The surface this antibody Fv covers on Streptococcus pyridoxal kinase runs across helices, a short strand and the loops beside it, mixing charged side chains with hydrophobic patches. All structures and binding effects described here come from computation, and none has been measured in a laboratory.

Target sequence: MGDNGRLYQGFDRDYVEAMKDFCQQADVIIPNLTEAALLTGSPYLEEGSYDMTTIENLLRNLSRLGPRKVILTGISFETEKIGLAYFDKETNQVIYRMRKRYQSHFYGSGDLLMAILSAGYFHNLDFLKVCDLALDFLNKVLLFTLSSGRPLKYGLCYEPYIGYLFNGINELLEEKNEK

Starting Fv: VH: EVKLEESGGGLVQPGGSMKLSCAASGFTFSAFIMDWVRQSPEKGLEWVAEIINNGNNIAIHYAESVKGRFTVSRDDSKSSVYLQMNSLRAEDTGIYYCSGDEFDYWGQGTLVTVSA VL: QVVLTQSPGIMSASPGEKVTITCSASSSLDYMYWFQQKPGTSPKLWIYSTFLRASGVPARFRGSGSGTSYSLTISRMEAEDAATYYCQQEDSNPLTFGGGTKLEIK

Predicted complex (target, then binder):
Amino acid sequence: MGDNGRLYQGFDRDYVEAMKDFCQQADVIIPNLTEAALLTGSPYLEEGSYDMTTIENLLRNLSRLGPRKVILTGISFETEKIGLAYFDKETNQVIYRMRKRYQSHFYGSGDLLMAILSAGYFHNLDFLKVCDLALDFLNKVLLFTLSSGRPLKYGLCYEPYIGYLFNGINELLEEKNEK
Amino acid sequence: EVKLEESGGGLVQPGGSMKLSCAASGFTFSAFIMDWVRQSPEKGLEWVAEIINNGNNIAIHYAESVKGRFTVSRDDSKSSVYLQMNSLRAEDTGIYYCSGDEFDYWGQGTLVTVSA
Amino acid sequence: QVVLTQSPGIMSASPGEKVTITCSASSSLDYMYWFQQKPGTSPKLWIYSTFLRASGVPARFRGSGSGTSYSLTISRMEAEDAATYYCQQEDSNPLTFGGGTKLEIK
């Protein structure tokens, strides 16, 4: 949708209003900071300009659009870390998951995160553990893609790590079934 | 298959200097993260330094106990990472490991003994 | 810096026995990492991101915990599990390790 507080080419206010309508029907949304600003009608948050209270307020405002679960990506409170913030309307909890920063943006991570979280949702797995598995998988994929010399614009080279992801999901399934 | 091999350890007097090398083989050297970790009976495992190449720049971090005395560098043409150790102290004695890709790979270690 | 305190420092277990090693942090963390080291060898990454097993790690090993309290559990001790185990955190610079737990077979 957008990046660094600017709309991508081909996006306008009508498109943003359509995305708001879609969010009312979605159970889970995974916006970045640019998308979050557009959806809530608020200023784009520059790195270094926000704290946890600011992010909590933004998450609650995004949840008012309809979704029960909001995952805000690209959050950074210190230069060497980047990650996500998770809000669950049912528990009224905000939880942060921060990882080492290998590059300034989560290229392609939204689609992969949604796919992994959907698998966890359909199997009713521990959501925070699914988030941690997804972040670890994406980190390995990002590091591999960067080390291989492939430009990030061509997407992440995740195929070598598919087995790793599936083993992690199976591990969580085993934990669930033991209870 | 990735292999890491440390070299350059030995006996040195307090106040002396020593340079350790970590040579990578078994793949094109493009490791994004390399760490130095040391081990002694008194302190166990202790992180020493990290060098990160994020595609745009190099980030380097040091443990407080070695900051100002130790310098990490890398030479991609030789698939090597280096640890220059100056103003050595007895408490720097230990086995020095290099480790790659967030500790997925470890060398066998090289012993550094700082003794009068 | 974050101090990691492991308990116990040394323990023994018979084959088939359940083993639990603990790691307490001086401040709240999101993730814990565990390493296995056998005499004369370098450490190996064993558990990452609190609960995920590294490649080749047997399913009898499980990591758990949150906040300031983390553990590594072996459901049934085997002779090959005798080693020293270290916890490690990367949430806060500098990266720090626990003091280690030496696990011996009876």
């Amino acid at each position: 949708m957008g990046d660094n507080g600017r709309l991508y080419q081909g996006f306008d206010r009508d498109y943003v209003e359509a995305m708001k309508d879609f969010c009312q029907q979605a159970d889970v949304i995974i916006p970045n900071l640019t998308e979050a600003a557009l959806l809530t009608g608020s200023p784009y948050l520059e790195e270094g300009s926000y704290d946890m209270t600011t992010i909590e307020n933004l998450l609650r405002n995004l949840s008012r659009l309809g979704p029960r679960k909001v995952i805000l990506t690209g959050i950074s409170f210190e230069t060497e870390k980047i990650g996500l913030a998770y809000f669950d309307k049912e528990t009224n909890q905000v939880i942060y998951r921060m990882r080492k920063r290998y590059q300034s943006h989560f290229y392609g991570s939204g689609d992969l995160l949604m796919a992994i979280l959907s698998a966890g949702y359909f199997h009713n797995l521990d959501f925070l553990k699914v988030c941690d598995l997804a972040l670890d998988f994406l980190n390995k994929v990002l590091l591999f893609t960067l080390s291989s010399g492939r430009p990030l614009k061509y997407g992440l080279c995740y195929e070598p790590y598919i087995g790793y992801l599936f083993n992690g999901i199976n591990e969580l399934l085993e934990e669930k079934n033991e209870k | 298959e990735v292999k890491l091999e440390e070299s350059g350890g030995g006996l040195v007097q307090p106040g002396g200097s020593m340079k350790l090398s970590c040579a990578a083989s078994g793949f094109t050297f493009s490791a994004f993260i390399m760490d130095w970790v040391r081990q002694s009976p008194e302190k166990g495992l202790e992180w020493v330094a990290e060098i990160i190449n994020n595609g745009n720049n190099i980030a380097i971090h040091y443990a407080e106990s070695v900051k100002g005395r130790f310098t990490v560098s890398r030479d991609d043409s030789k698939s090597s990472v280096y640890l220059q150790m100056n103003s050595l102290r007895a408490e720097d004695t230990g086995i020095y490991y290099c480790s790659g890709d967030e500790f997925d790979y470890w060398g066998q270690g090289t012993l550094v003994t700082v003794s009068a | 810096q974050v101090v990691l305190t492991q308990s116990p420092g040394i323990m023994s277990a018979s084959p088939g026995e359940k083993v639990t090693i603990t790691c307490s942090a001086s401040s709240s963390l999101d993730y814990m990492y565990w390493f296995q080291q056998k005499p004369g060898t370098s450490p190996k990454l064993w558990i990452y991101s609190t609960f995920l097993r590294a490649s080749g790690v047997p399913a009898r090993f499980r990591g758990s915990g949150s906040g300031t309290s983390y553990s590594l559990t072996i459901s049934r001790m085997e002779a090959e599990d005798a080693a020293t185990y270290y916890c490690q955190q990367e949430d806060s610079n500098p990266l720090t390790f626990g003091g280690g737990t030496k696990l011996e077979i009876k």

Residues are numbered sequentially along each chain, not by an antibody numbering scheme. H: marks the binder's heavy chain and L: its light chain, and residues without a prefix belong to the target. Each variant is compared with the parent sequence, meaning the best design up to that point.

Q: Is H:E50W predicted to be a gain-of-affinity replacement?

A: No, predicted affinity falls sharply. In the parent sequence, H:E50 in CDR-H2 forms a salt bridge with K100 on a target loop. With tryptophan there, the complex cannot be modelled reliably, so there are no new contacts to interpret. Losing the charge pair and forcing in a bulky ring are both plausible causes, and this variant cannot separate them. The glutamate stays.

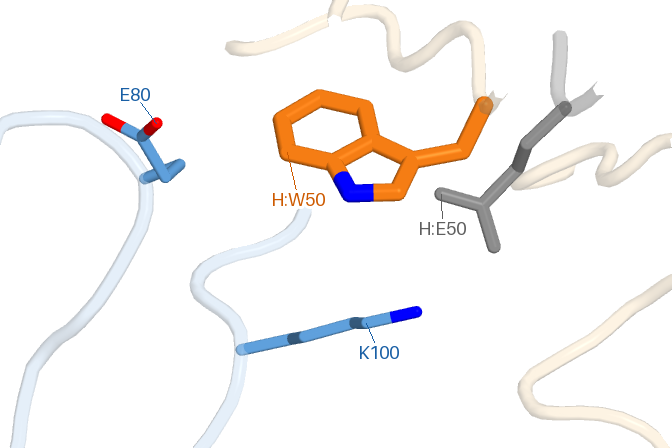
H:E50W near target E80 and K100, with the old side chain in gray, the new one in orange and target residues in blue. Each close-up shows one of several predicted models, with close polar atoms joined by dashes; only those that persist from model to model count as bonds in the text.

Q: Good or bad for predicted binding: H:F32M?

A: Neither good nor bad. H:F32 in CDR-H1 rests against the helical residues L143 and L146, whereas methionine only grazes S147. A few contacts elsewhere also lapse, including that of H:N54 with Y102. These losses do not show in the outcome, which suggests that the ring's packing contributes little in this pose. The replacement is not kept.

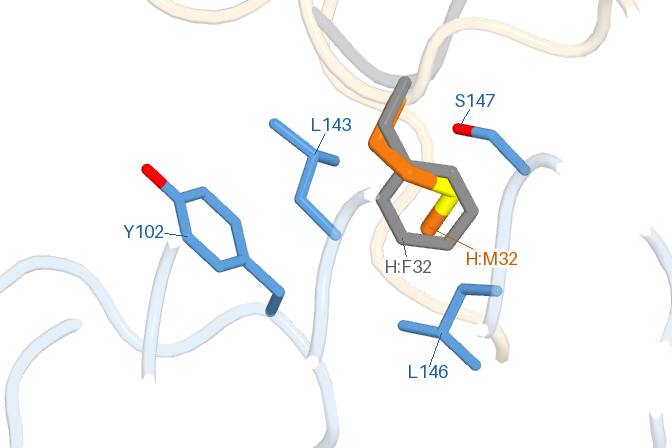
H:F32M with target Y102, L143, L146 and S147.

Q: Would L:F51W be expected to tighten or loosen the grip on the target?

A: Tighten it. L:F51 in CDR-L2 lies against K129 and L172, which belong to different helices. Tryptophan keeps that packing, extends it to E171 and adds a hydrogen bond to D132. The indole probably suits this partly polar spot because it offers both a broader face and an NH donor.

Elsewhere, L:D91 gains a salt bridge with K81, while L:D30 loses its bridge with R97 and L:Y31 its hydrogen bond to D132. L:F51W enters the parent sequence.

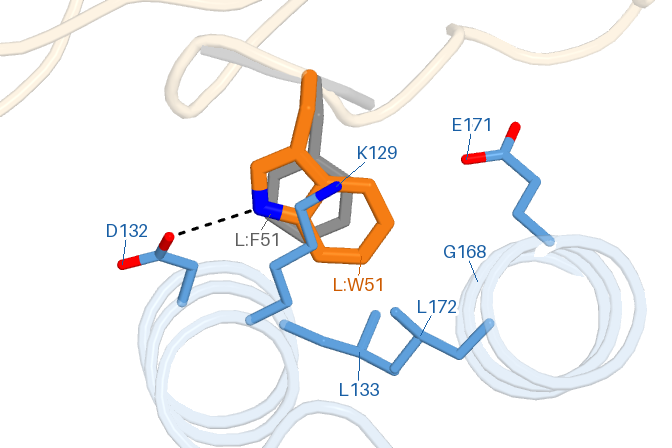
L:F51W among target K129, D132, L133, G168, E171 and L172.

Q: Does the L:Y31F variant enhance modelled binding to the target?

A: No, it reduces modelled binding. L:Y31 in CDR-L1 packs against R99, and phenylalanine touches R97 and D132 as well. The tyrosine's hydrogen bond to D132 is already absent from the parent sequence, so the local contacts do not explain the decline. The cost may lie across the interface, where H:F32 comes away from Y102, L143 and L146, or the hydroxyl may simply suit such charged surroundings. Tyrosine is retained.

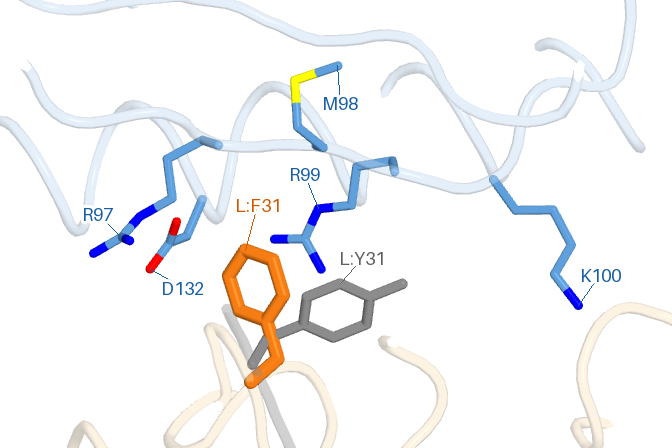
L:Y31F beside target R97, M98, R99, K100 and D132.

Q: Is predicted binding preserved in the H:A31G variant?

A: Yes, essentially preserved. H:A31 in CDR-H1 only brushes S147, and glycine makes no lasting contact. The binder shifts on the target, and H:D101 and H:E102 lose their packing against L143, without a clear net effect. The methyl group appears to matter little here, and the parent sequence is unchanged.

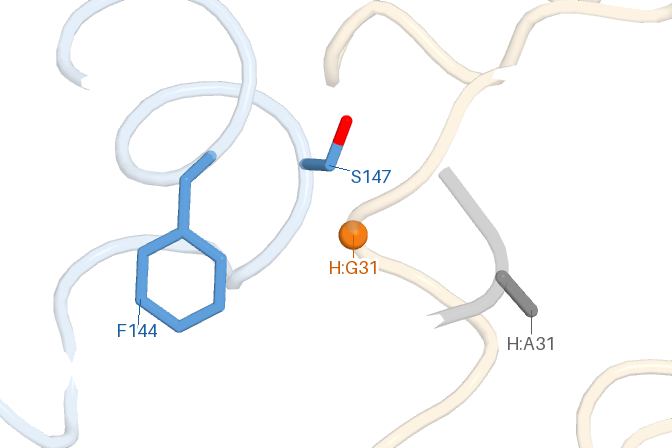
H:A31G near target F144 and S147, with the old binder superimposed on the new pose.

Q: Is H:Y105L a gain-of-affinity replacement in the predictions?

A: No, predicted affinity is about the same. H:Y105 in CDR-H3 just reaches Y161, and the shorter leucine has no stable partner on the target. Some other contacts disappear, including the salt bridge between H:D104 and K140. Position H:105 seems peripheral, and the replacement is dropped.

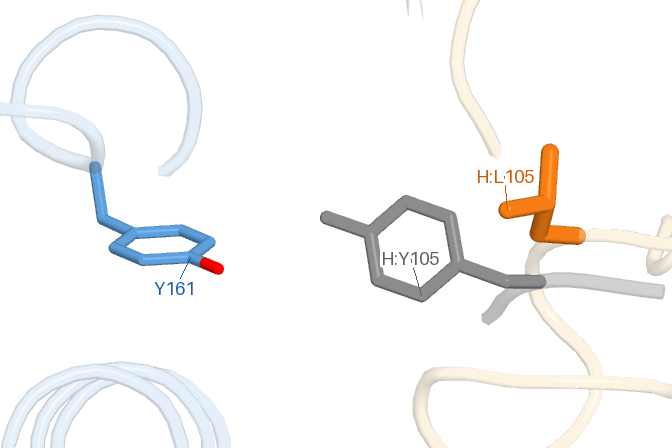
H:Y105L and target Y161.

Q: Good or bad for computed binding: L:L52F?

A: Good, and by a large margin. L:L52 in CDR-L2 packs against L133 and D136 on one helix. Phenylalanine spans that helix and its neighbor, contacting K129, D132 and L133 on one side and G168, E171 and L172 on the other. A flat ring probably fills the space between them better, with G168 leaving room because it has no side chain.

The whole binder also settles into a new pose. H:E102 gains a salt bridge with K140, L:D30 a hydrogen bond to the M98 backbone and L:Y33 one to D136, while H:F32 leaves Y102 and L146. Some of the benefit may come from this rearrangement. L:L52F joins L:F51W in the parent sequence.

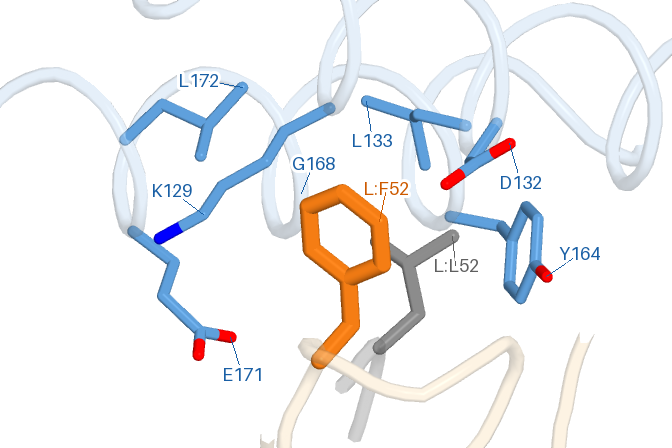
L:L52F among target K129, D132, L133, Y164, G168, E171 and L172.

Q: Would H:D104L tighten or loosen the modelled grip on the target?

A: Neither, likely. H:D104 in CDR-H3 forms a salt bridge with K140, and leucine finds no consistent contact in its place. H:N53 comes to rest against S147, while L:Y48 leaves D136. The bridge appears dispensable, perhaps because H:E102 also pairs with that lysine. Leucine offers no advantage, so aspartate stays.

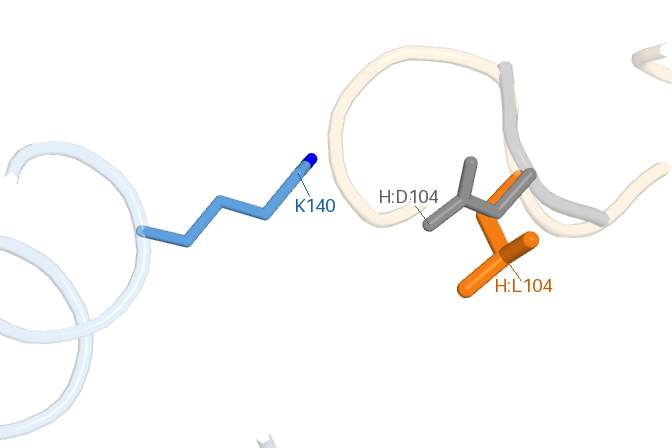
H:D104L and target K140.

Q: Is the H:G55N variant predicted to enhance binding?

A: No, predicted binding is practically unaltered. H:G55 in CDR-H2 skims L146 and S147, and asparagine similarly skims L146 and G149. The adjacent H:N54 gains a hydrogen bond to the Y102 backbone, but H:E102 loses its bridge with K140. The added amide finds no firm partner of its own and is not carried forward.

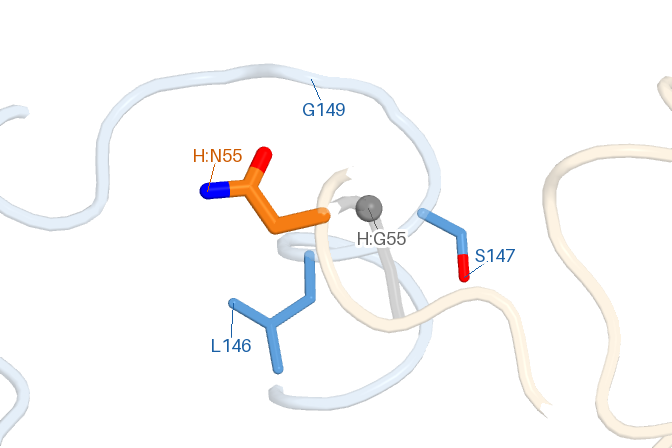
H:G55N near target L146, S147 and G149.

Q: Is computed binding preserved in the H:F32Y variant?

A: Yes, it is essentially the same. In the current pose, H:F32 sits against L143 and F144, and tyrosine does likewise, its hydroxyl adding no hydrogen bond to the target. Together with the earlier methionine result, this suggests a tolerant position. Phenylalanine remains.

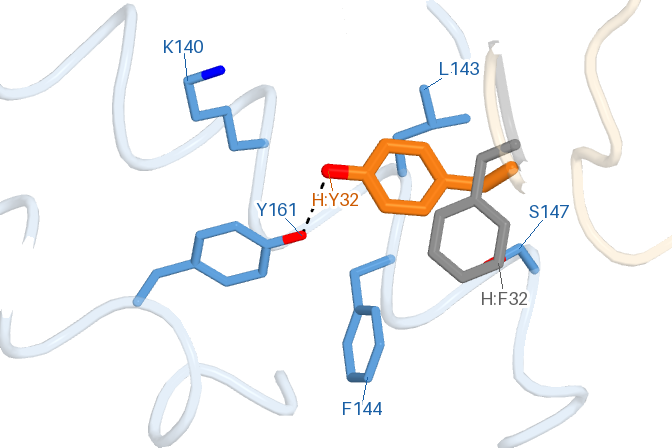
H:F32Y with target K140, L143, F144, S147 and Y161.

Q: Is L:L95F expected to be a gain-of-affinity replacement?

A: No, predicted affinity hardly moves. Both leucine and phenylalanine at this CDR-L3 position make only glancing contact with K100. Elsewhere, L:Y31 gains contacts with R97, R99 and D132, while the L:Y33 hydrogen bond to D136 and the L:D91 bridge with K81 are lost. An aromatic ring seems to add little where it scarcely reaches the target, and the leucine stays.

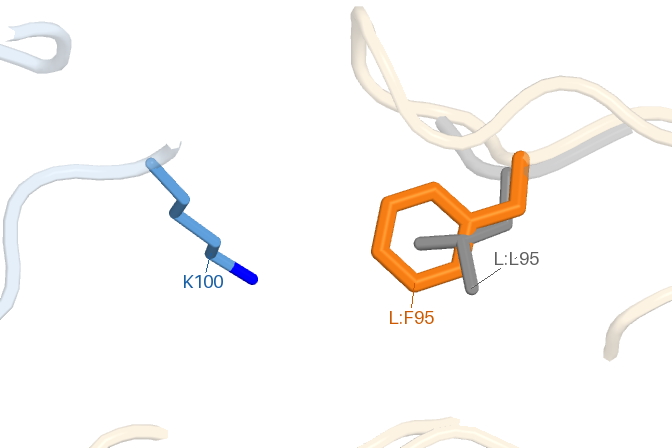
L:L95F and target K100.

Q: Good or bad for modelled binding: L:S49K?

A: Bad, and markedly so. L:S49 in CDR-L2 nestles against D136 and hydrogen-bonds to both R99 and D136. Lysine might look like a match for the nearby aspartates, but it only packs against D132 and D136, forming no salt bridge and losing the serine's hydrogen bonds. It is probably too long for the site, and it brings a positive charge near R99.

The disturbance spreads: L:Y31 leaves R99, L:D30 loses its bond to M98, and H:E102 parts from K140 and lies close to the like-charged D136. Serine is kept.

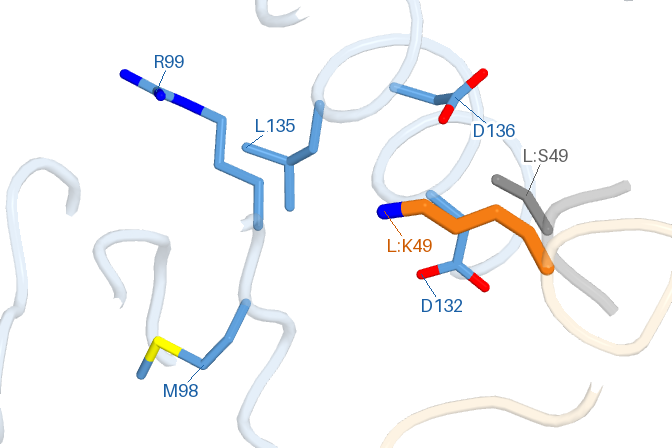
L:S49K among target M98, R99, D132, L135 and D136.

Q: Would H:E102L be predicted to tighten or loosen the grip on the target?

A: Probably neither. H:E102 in CDR-H3 gives up its salt bridge with K140, and leucine makes only faint contact with Y102 and K140. The framework residue L:R62 also loses a bridge with E175. The charge at H:102 thus seems inessential, and leucine brings no gain, so the parent sequence stands.

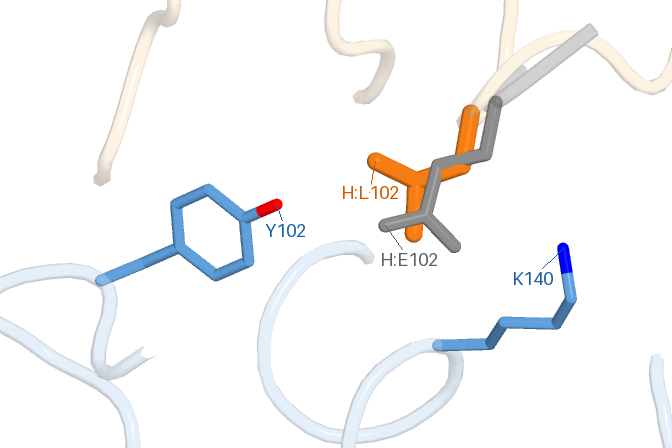
H:E102L with target Y102 and K140.

Q: Does the L:S49T variant enhance computed binding?

A: No, computed binding is much the same. Threonine keeps the serine's hydrogen bonds to R99 and D136 and adds packing against D132. H:E102 again lies near D136, so that repulsion alone is unlikely to explain the lysine result. The comparison points to a preference for a small hydroxyl side chain at L:49. With no clear gain, serine remains.

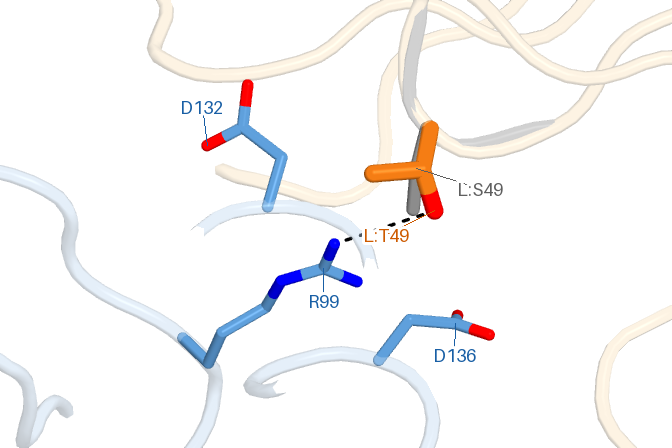
L:S49T with target R99, D132 and D136.

Q: Is predicted binding preserved in the H:E102Y variant?

A: Preserved and improved. In place of the glutamate's salt bridge with K140, H:Y102 packs against both K140 and the target's own Y102. Since leucine gives no benefit here, removing the charge is probably not enough, and the ring's reach and flat face seem to matter.

Backbone hydrogen bonds also appear between H:N54 and Q103 and between L:E90 and K100, while H:D104 loses its bridge with K140 and L:F52 its contact with E171. H:E102Y is carried forward.

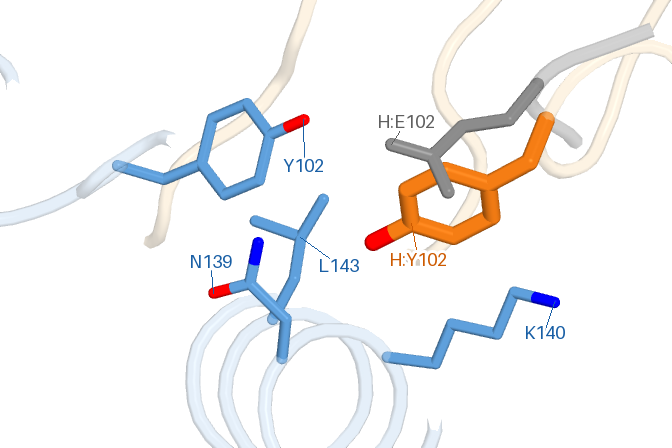
H:E102Y among target Y102, N139, K140 and L143.

The best design combines L:F51W, L:L52F and H:E102Y. It is predicted to bind far better than the starting Fv, with a confidently modelled interface.

Final Fv: VH: EVKLEESGGGLVQPGGSMKLSCAASGFTFSAFIMDWVRQSPEKGLEWVAEIINNGNNIAIHYAESVKGRFTVSRDDSKSSVYLQMNSLRAEDTGIYYCSGDYFDYWGQGTLVTVSA VL: QVVLTQSPGIMSASPGEKVTITCSASSSLDYMYWFQQKPGTSPKLWIYSTWFRASGVPARFRGSGSGTSYSLTISRMEAEDAATYYCQQEDSNPLTFGGGTKLEIK

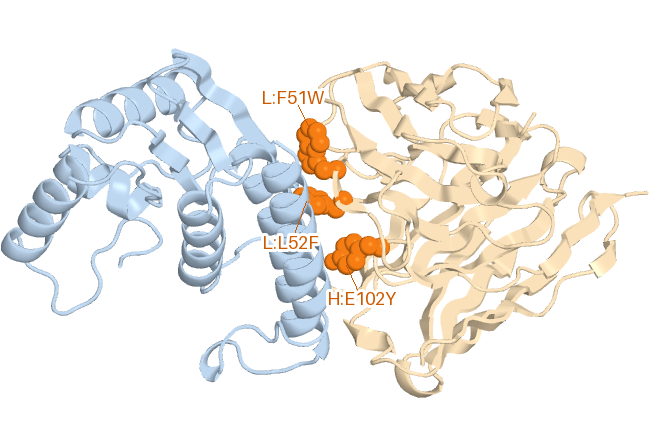
The whole final complex, with the target in pale blue, the binder in pale orange and the side chains that differ from the start as orange spheres.

On this target, the predictions favor aromatic side chains where they can lie against a substantial surface. CDR-L2 carries much of the interface, with tryptophan at L:51 packing against K129 and hydrogen-bonding to D132, and phenylalanine at L:52 spanning the helices at L133, G168 and L172. Tyrosine at H:102 covers target Y102 and K140, near where H:I33 and H:I52 meet Y102 and L143.

Around these rings, the predictions favor serine or threonine at L:49 to bond with R99 and D136, tyrosine over phenylalanine at L:31, and glutamate over tryptophan at H:50. Salt bridges from L:R53, L:R62 and L:D91 also appear in the final model, though no variant tests them directly, while those to K140 seem expendable. The replacements tried at H:31, H:32, H:55, H:104, H:105 and L:95 make little predicted difference. What the predictions most strongly disfavor is trading a fitted polar contact for a much larger side chain, as with lysine at L:49 or tryptophan at H:50.